Student: A phenylalanine stands out from a helix in this site, on a polymerase nucleotidyl transferase domain-containing protein from Cyanophyceae. The target is: MLNLHGSYSKNINLPFDPIKNFCTKWQVSELALFGSVLRDDFRPDSDIDLLVTFSPDADWSLFDHIQMQQELTTILQRKVDLVSKRAIARSQNQIRRQEILSTAQVIYPTNTYVK

The starting minibinder, of 63 residues, is: PELSETEKEQIEFTREFKADMKRGFEDHLKEVERLGGPAPFTDEELLSLMIEQFIKVFNLIFN

Structure prediction before any mutation:
């Protein structure tokens, strides 16, 4: 019998140490959930949408991006769609852009001082 | 709204992304050589993932 209390992702397990190690490795300053994973219509086989912000010094290629998605897919045991905040900012769909940015749930850093 | 302006933006994005795909595939080939064995992706898997990413980002920006 599992007791699910408090502020946690209602739809997925978030293994904090692997996520922290990922963010350190890839110079991630912020990682957030968005999309259906935050809603009641999320299915067990749904993809996980993650919004990423990198440190200004990071300069990752498309190959790096795909490696990041695969590493996160392994960590979360579910296909991950990784979207950068930079890409969201370029979107010409203002309504979707605002919805994503205003509803995203930050999962890294966790309850710590943002440097 | 002039179709030629939006079309130019889409063409330029596509050209830039194709260049990034080429660099990404070159990085993959270097990784295969450095590891001396199977890469984390086959060539076809990586290409498929890159195309999927293109479609996703293109739609995010323009649709």
């Amino acid at each position: 019998m599992l007791n699910l209390h408090g502020s946690y992702s209602k739809n997925i397990n978030l293994p904090f140490d692997p996520i922290k190690n990922f963010c350190t490795k890839w110079q991630v300053s912020e990682l957030a959930l968005f999309g259906s994973v935050l809603r009641d219509d999320f299915r067990p086989d749904s993809d996980i949408d993650l919004l990423v912000t990198f440190s200004p010094d990071a300069d990752w290629s498309l190959f790096d991006h795909i490696q990041m998605q695969q590493e996160l897919t392994t960590i979360l045991q579910r296909k991950v769609d990784l979207v950068s905040k930079r890409a969201i900012a370029r979107s010409q769909n203002q309504i979707r852009r605002q919805e994503i940015l205003s509803t995203a749930q930050v999962i890294y850093p966790t309850n710590t001082y943002v440097k | 709204p002039e179709l030629s302006e939006t079309e130019k933006e889409q063409i330029e994005f596509t050209r830039e992304f194709k260049a990034d795909m080429k660099r990404g595939f070159e990085d993959h080939l270097k990784e295969v050589e450095r590891l001396g064995g199977p890469a984390p992706f086959t060539d076809e898997e990586l290409l498929s993932l890159m195309i999927e990413q293109f479609i996703k980002v293109f739609n995010l920006i323009f649709n």

How do they meet?

Tutor: That phenylalanine is the target's F63, which forms a nonpolar patch with L62 and I66. The binder covers it with two helices and the loop between them. Its second helix continues past the target's charged K79 and D81 and ends beside target residues R90 to R96. All the structures and outcomes here come from computation, with nothing measured experimentally.

Student: What does D to Q at position 27, in the binder's first helix, do?

Tutor: The mutant ranks better and becomes the incumbent, the design that further mutations build on. D27 hydrogen-bonds to the target's S61 and rests against F63. Q27 does both and adds a hydrogen bond to the target's D64. A longer, neutral amide probably suits that acidic neighbor better than another acid does.

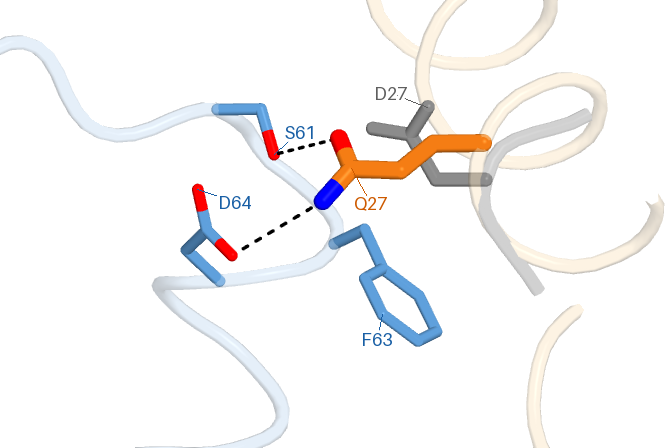
D to Q at position 27, with the old side chain gray, the new one orange, and target S61, F63 and D64 blue. Dashes in these pictures mark polar contacts in a single prediction; the description keeps to bonds found in a majority of the models.

Student: And E to Y at both positions 31 and 52?

Tutor: That ranks worse. Position 31 loses its faint contact with the target's F63, and position 52 trades a salt bridge to the target's K79 for a graze of K79 and D81. The binder's N63 gains a backbone hydrogen bond to target N93. The lost charge pair may matter, but neither mutation is isolated.

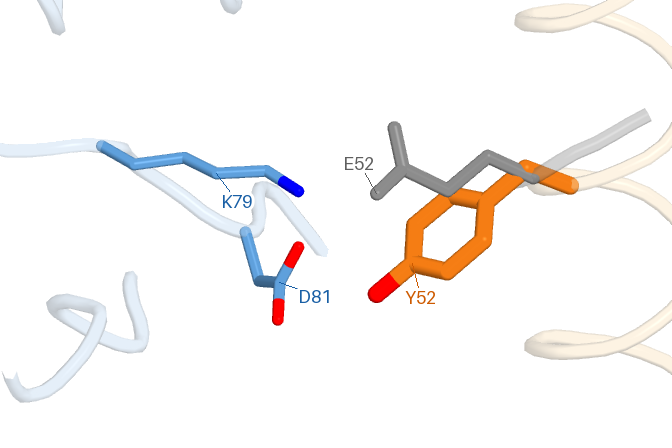
E to Y at position 52, with target K79 and D81.

Student: What about D to N at position 20 with K to Q at position 56?

Tutor: It ranks about the same, so the incumbent stays. Either residue at 20 only brushes the target's L62. At 56, a salt bridge to the target's D81 becomes a hydrogen bond, which may be an adequate substitute.

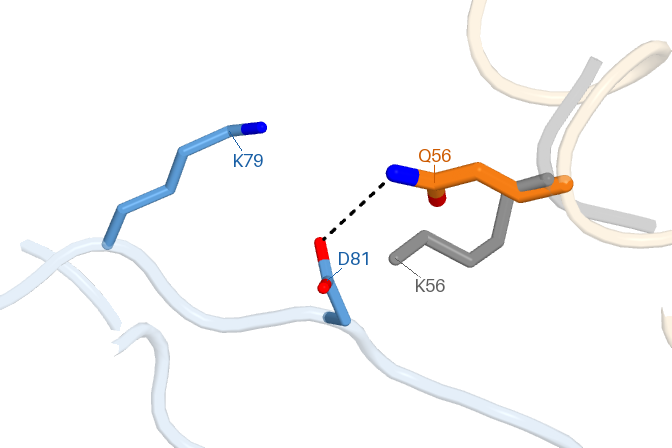
K to Q at position 56, with target K79 and D81.

Student: Suppose the second helix takes L to P at position 49 and E to R at position 52?

Tutor: The pair ranks far worse. P49 still meets the target's I66, but proline tends to disrupt a helix, and R52 puts a positive charge beside the target's K79 where there was a salt bridge. The binder's loop also loses contacts, P40 with target F63 and F41 with target I66 and Q67. Distortion and repulsion could both contribute.

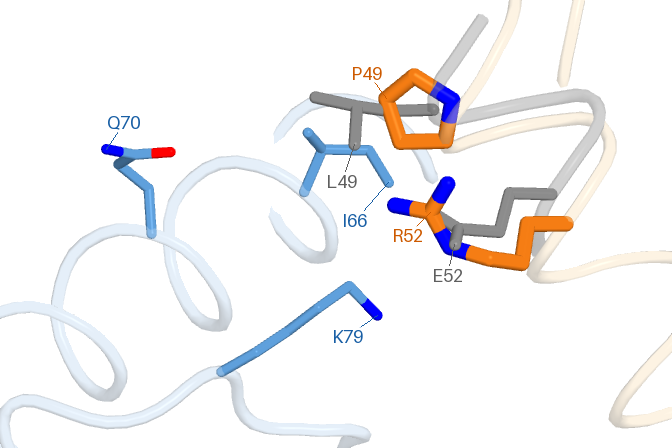
L to P at position 49 and E to R at position 52, with target I66, Q70 and K79.

Student: How about I to Q at position 61 and N to L at position 63?

Tutor: The ranking hardly moves. Q61 keeps the contact with the target's R90 and the backbone-to-backbone hydrogen bond with Q92. The binder's last residue, previously just skimming target N93 and R96, now makes a backbone hydrogen bond to N93, while the binder's E16 loses a salt bridge to R90.

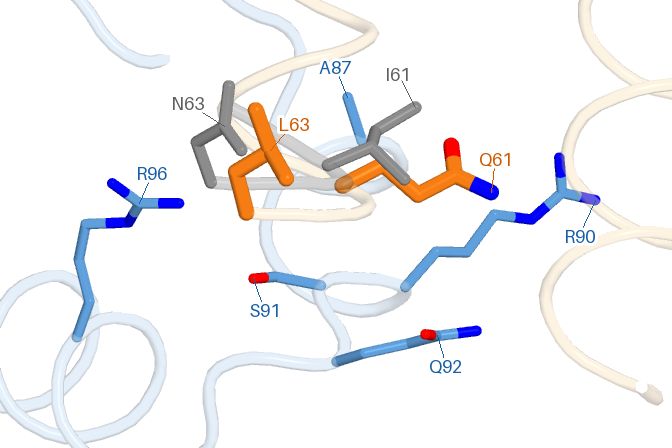
I to Q at position 61 and N to L at position 63, with target A87, R90, S91, Q92 and R96.

Student: And E to M at position 16 with Q to F at position 53?

Tutor: This ranks about level with the incumbent. M16 gives up the salt bridge to the target's R90. F53 loses glutamine's hydrogen bond to the target's H65 but lies against L62, H65 and I66. Added nonpolar contact may offset the polar losses.

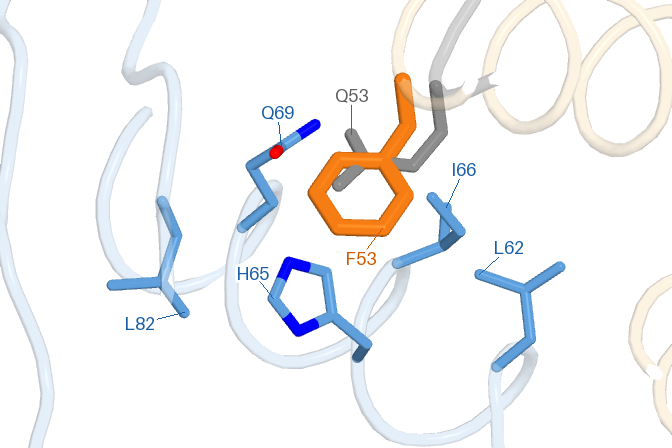
Q to F at position 53, with target L62, H65, I66, Q69 and L82.

Student: What happens with K to L at position 18?

Tutor: The rank is essentially unchanged. Neither side chain at this first-helix position makes lasting contact with the target, which probably explains the indifference.

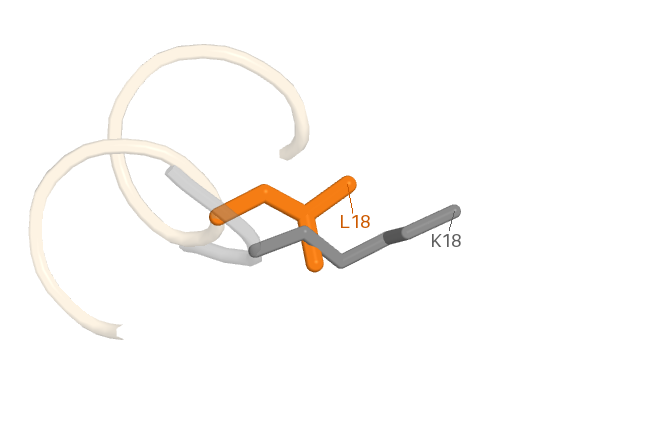
K to L at position 18, with no target residue near enough to draw.

Student: What about D to E at position 20 and L to I at position 46?

Tutor: Together they rank better, and both join Q27 in the incumbent. E20 brushes the target's L62 as D20 does, and I46, in the second helix, sits against target F63 and I66 as leucine does. The contacts don't explain the gain or show which mutation supplies it.

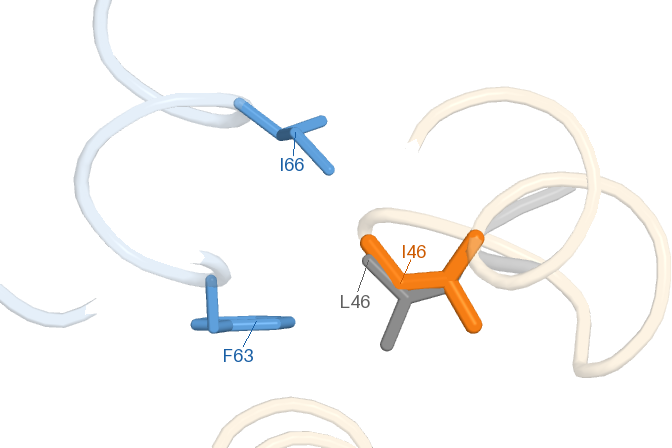
L to I at position 46, with target F63 and I66.

Student: And Q to V at position 27?

Tutor: It ranks about the same, and Q27 stays. Valine keeps the contact with the target's F63 but loses the hydrogen bonds to S61 and D64. So the earlier gain may owe more to removing a negative charge near D64 than to adding a hydrogen bond.

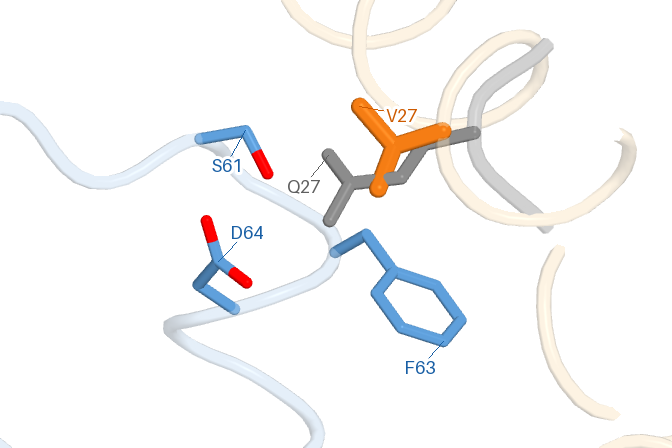
Q to V at position 27, with target S61, F63 and D64.

Student: How does F to L at position 62 of the binder fare?

Tutor: It ranks far worse. The binder's F62 lies against the target's Q92, whereas leucine finds no stable partner, and the binder's L60 also loses contact with target A87. The broad aromatic face may help seat this end of the helix.

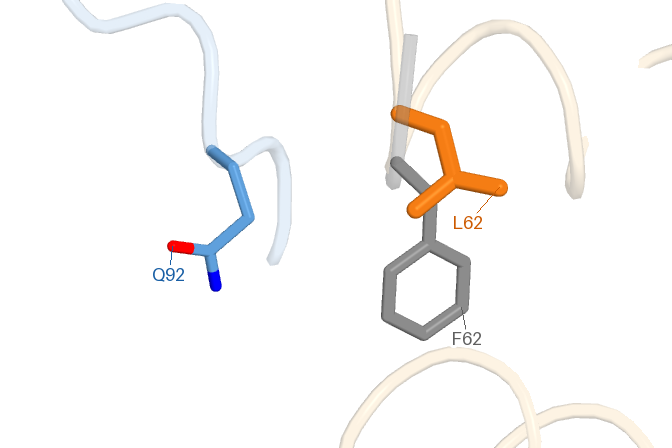
F to L at position 62, with target Q92.

Student: What about I to Q at position 61 alone?

Tutor: There is no real change in rank. Both residues lean on the target's R90 and keep the backbone hydrogen bond with Q92, a bond that needs no particular side chain.

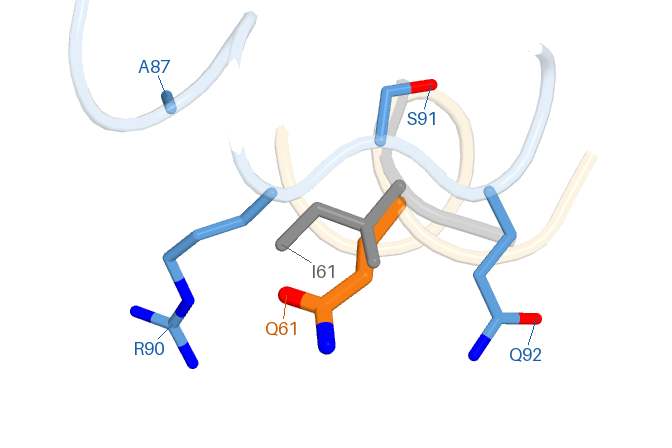
I to Q at position 61, with target A87, R90, S91 and Q92.

Student: And P to K at position 40, in the binder's loop?

Tutor: That mutant ranks far worse. P40 rests on the target's F63, but with lysine the binder cannot be placed reliably, so its contacts are unknown. Proline may both shape the loop and offer the ring a nonpolar surface, jobs poorly suited to a flexible, charged residue.

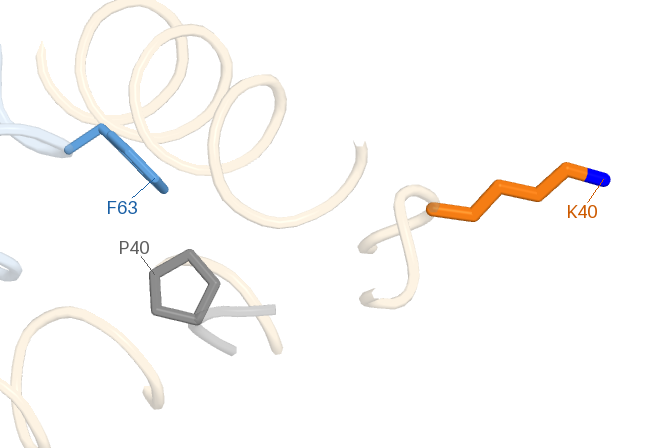
P to K at position 40, laid onto the incumbent's pose, with target F63.

Student: What does I to H at position 61 do?

Tutor: It roughly ties with the incumbent. Histidine keeps isoleucine's contacts, adds a hydrogen bond to the backbone of the target's R90, and settles against Q92. Extra contacts need not improve a design's rank.

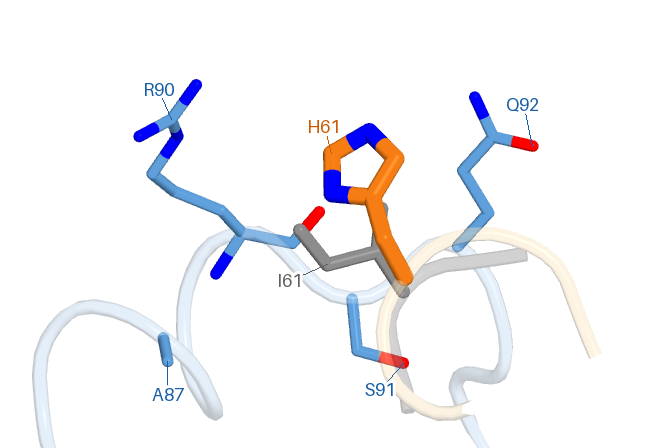
I to H at position 61, with target A87, R90, S91 and Q92.

Student: And E to D at position 31?

Tutor: The shorter acid ranks worse. Both residues only graze the target's F63, so the contacts give no explanation. Aspartate's lower preference for helices is one possible cause.

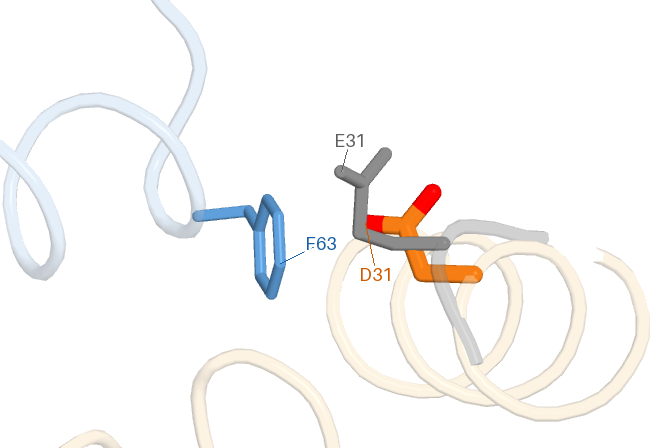
E to D at position 31, with target F63.

Student: How about E to R at position 16 with V to I at position 57?

Tutor: The ranking stays about where it is. In this incumbent E16 only skims the target's R90, and R16 holds no contact. Valine and isoleucine at 57 each just reach the target's A87. Both positions seem peripheral.

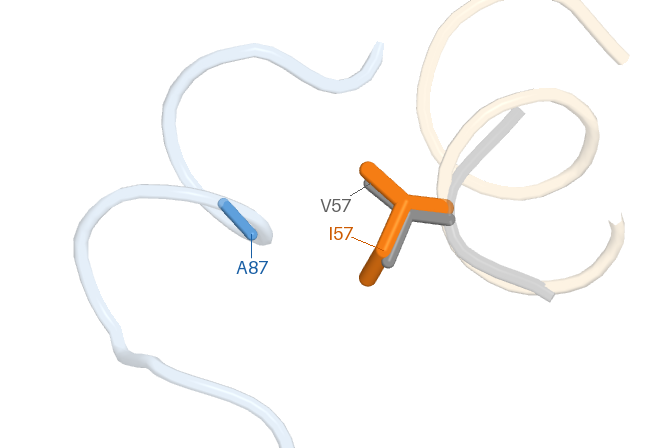
V to I at position 57, with target A87.

Student: What comes of E to N at position 20?

Tutor: It ranks worse. The faint contact with the target's L62 persists, so contacts don't account for it. The result suggests that E20 has a share in the earlier paired gain, perhaps because glutamate favors a helix more than aspartate or asparagine does.

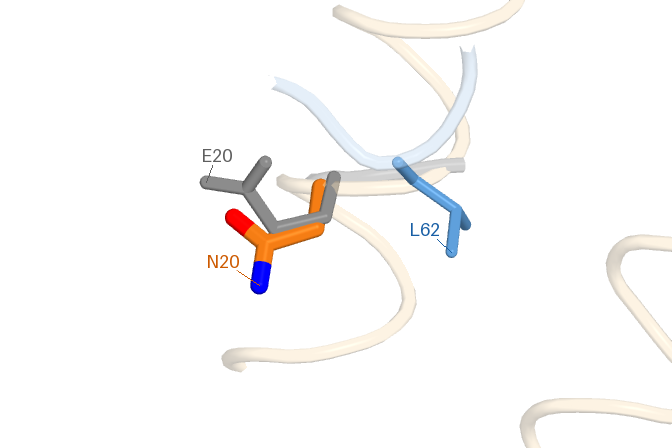
E to N at position 20, with target L62.

Student: And K to Q at position 56 with I to T at position 61?

Tutor: They rank about even with the incumbent. Q56 loses the salt bridge and scarcely reaches the target's D81, but it also removes a positive charge near the target's K79. T61 keeps the backbone bond to target Q92 and lets go of R90, which the binder's F13 now meets. These changes may cancel.

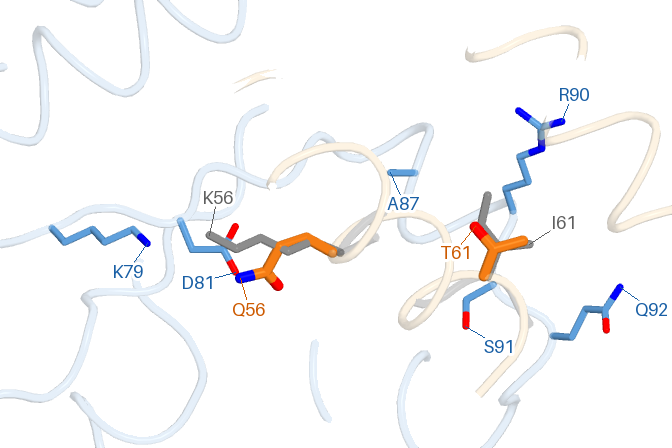
K to Q at position 56 and I to T at position 61, with target K79, D81, A87, R90, S91 and Q92.

Student: What about E to A at position 31 and F to V at position 62?

Tutor: This combination ranks far worse. A31 loses a marginal contact with the target's F63, and V62 loses the ring's contact with the target's Q92. The leucine mutant makes position 62 the likelier cause, though position 31 may contribute.

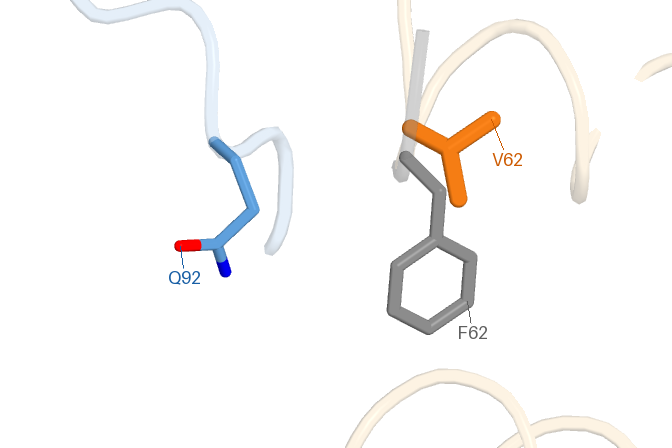
F to V at position 62, with target Q92.

Student: Which design is best overall?

Tutor: The one carrying D to E at position 20, D to Q at position 27 and L to I at position 46. It ranks far better than the start, and its interface is predicted with confidence. Its sequence is: PELSETEKEQIEFTREFKAEMKRGFEQHLKEVERLGGPAPFTDEEILSLMIEQFIKVFNLIFN

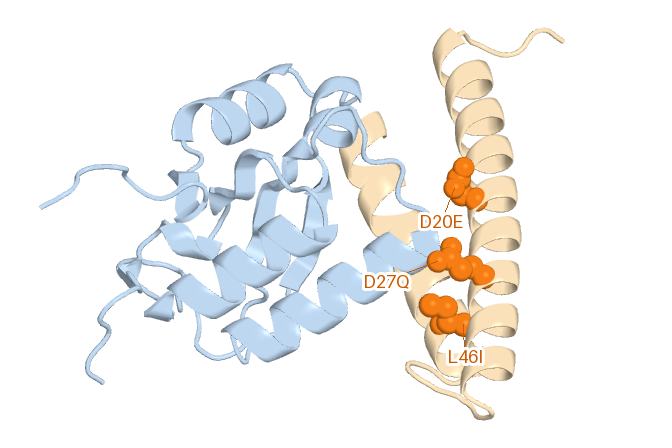
The whole final complex, with the target pale blue, the binder pale orange, and side chains that differ from the start as orange spheres.

Student: So what does this target want from a binder?

Tutor: The predictions favor a largely nonpolar cover for the target's L62, F63 and I66, supplied by the binder's F17, M21, H28, P40, F41, I46, L49 and M50, though several of these are never varied. Near the target's D64, they favor a neutral residue at binder position 27 over aspartate. They also favor glutamate at binder positions 20 and 31, despite little direct contact.

Farther along, they favor the binder's F62 against the target's Q92, beside backbone hydrogen bonds from binder positions 59 to 61, and probably an acid at 52 facing the target's K79. Binder positions 18, 56 and 61 tolerate the substitutions tried. The predictions disfavor lysine in place of P40, a smaller aliphatic residue in place of F62, and proline at 49 combined with a positive charge at 52.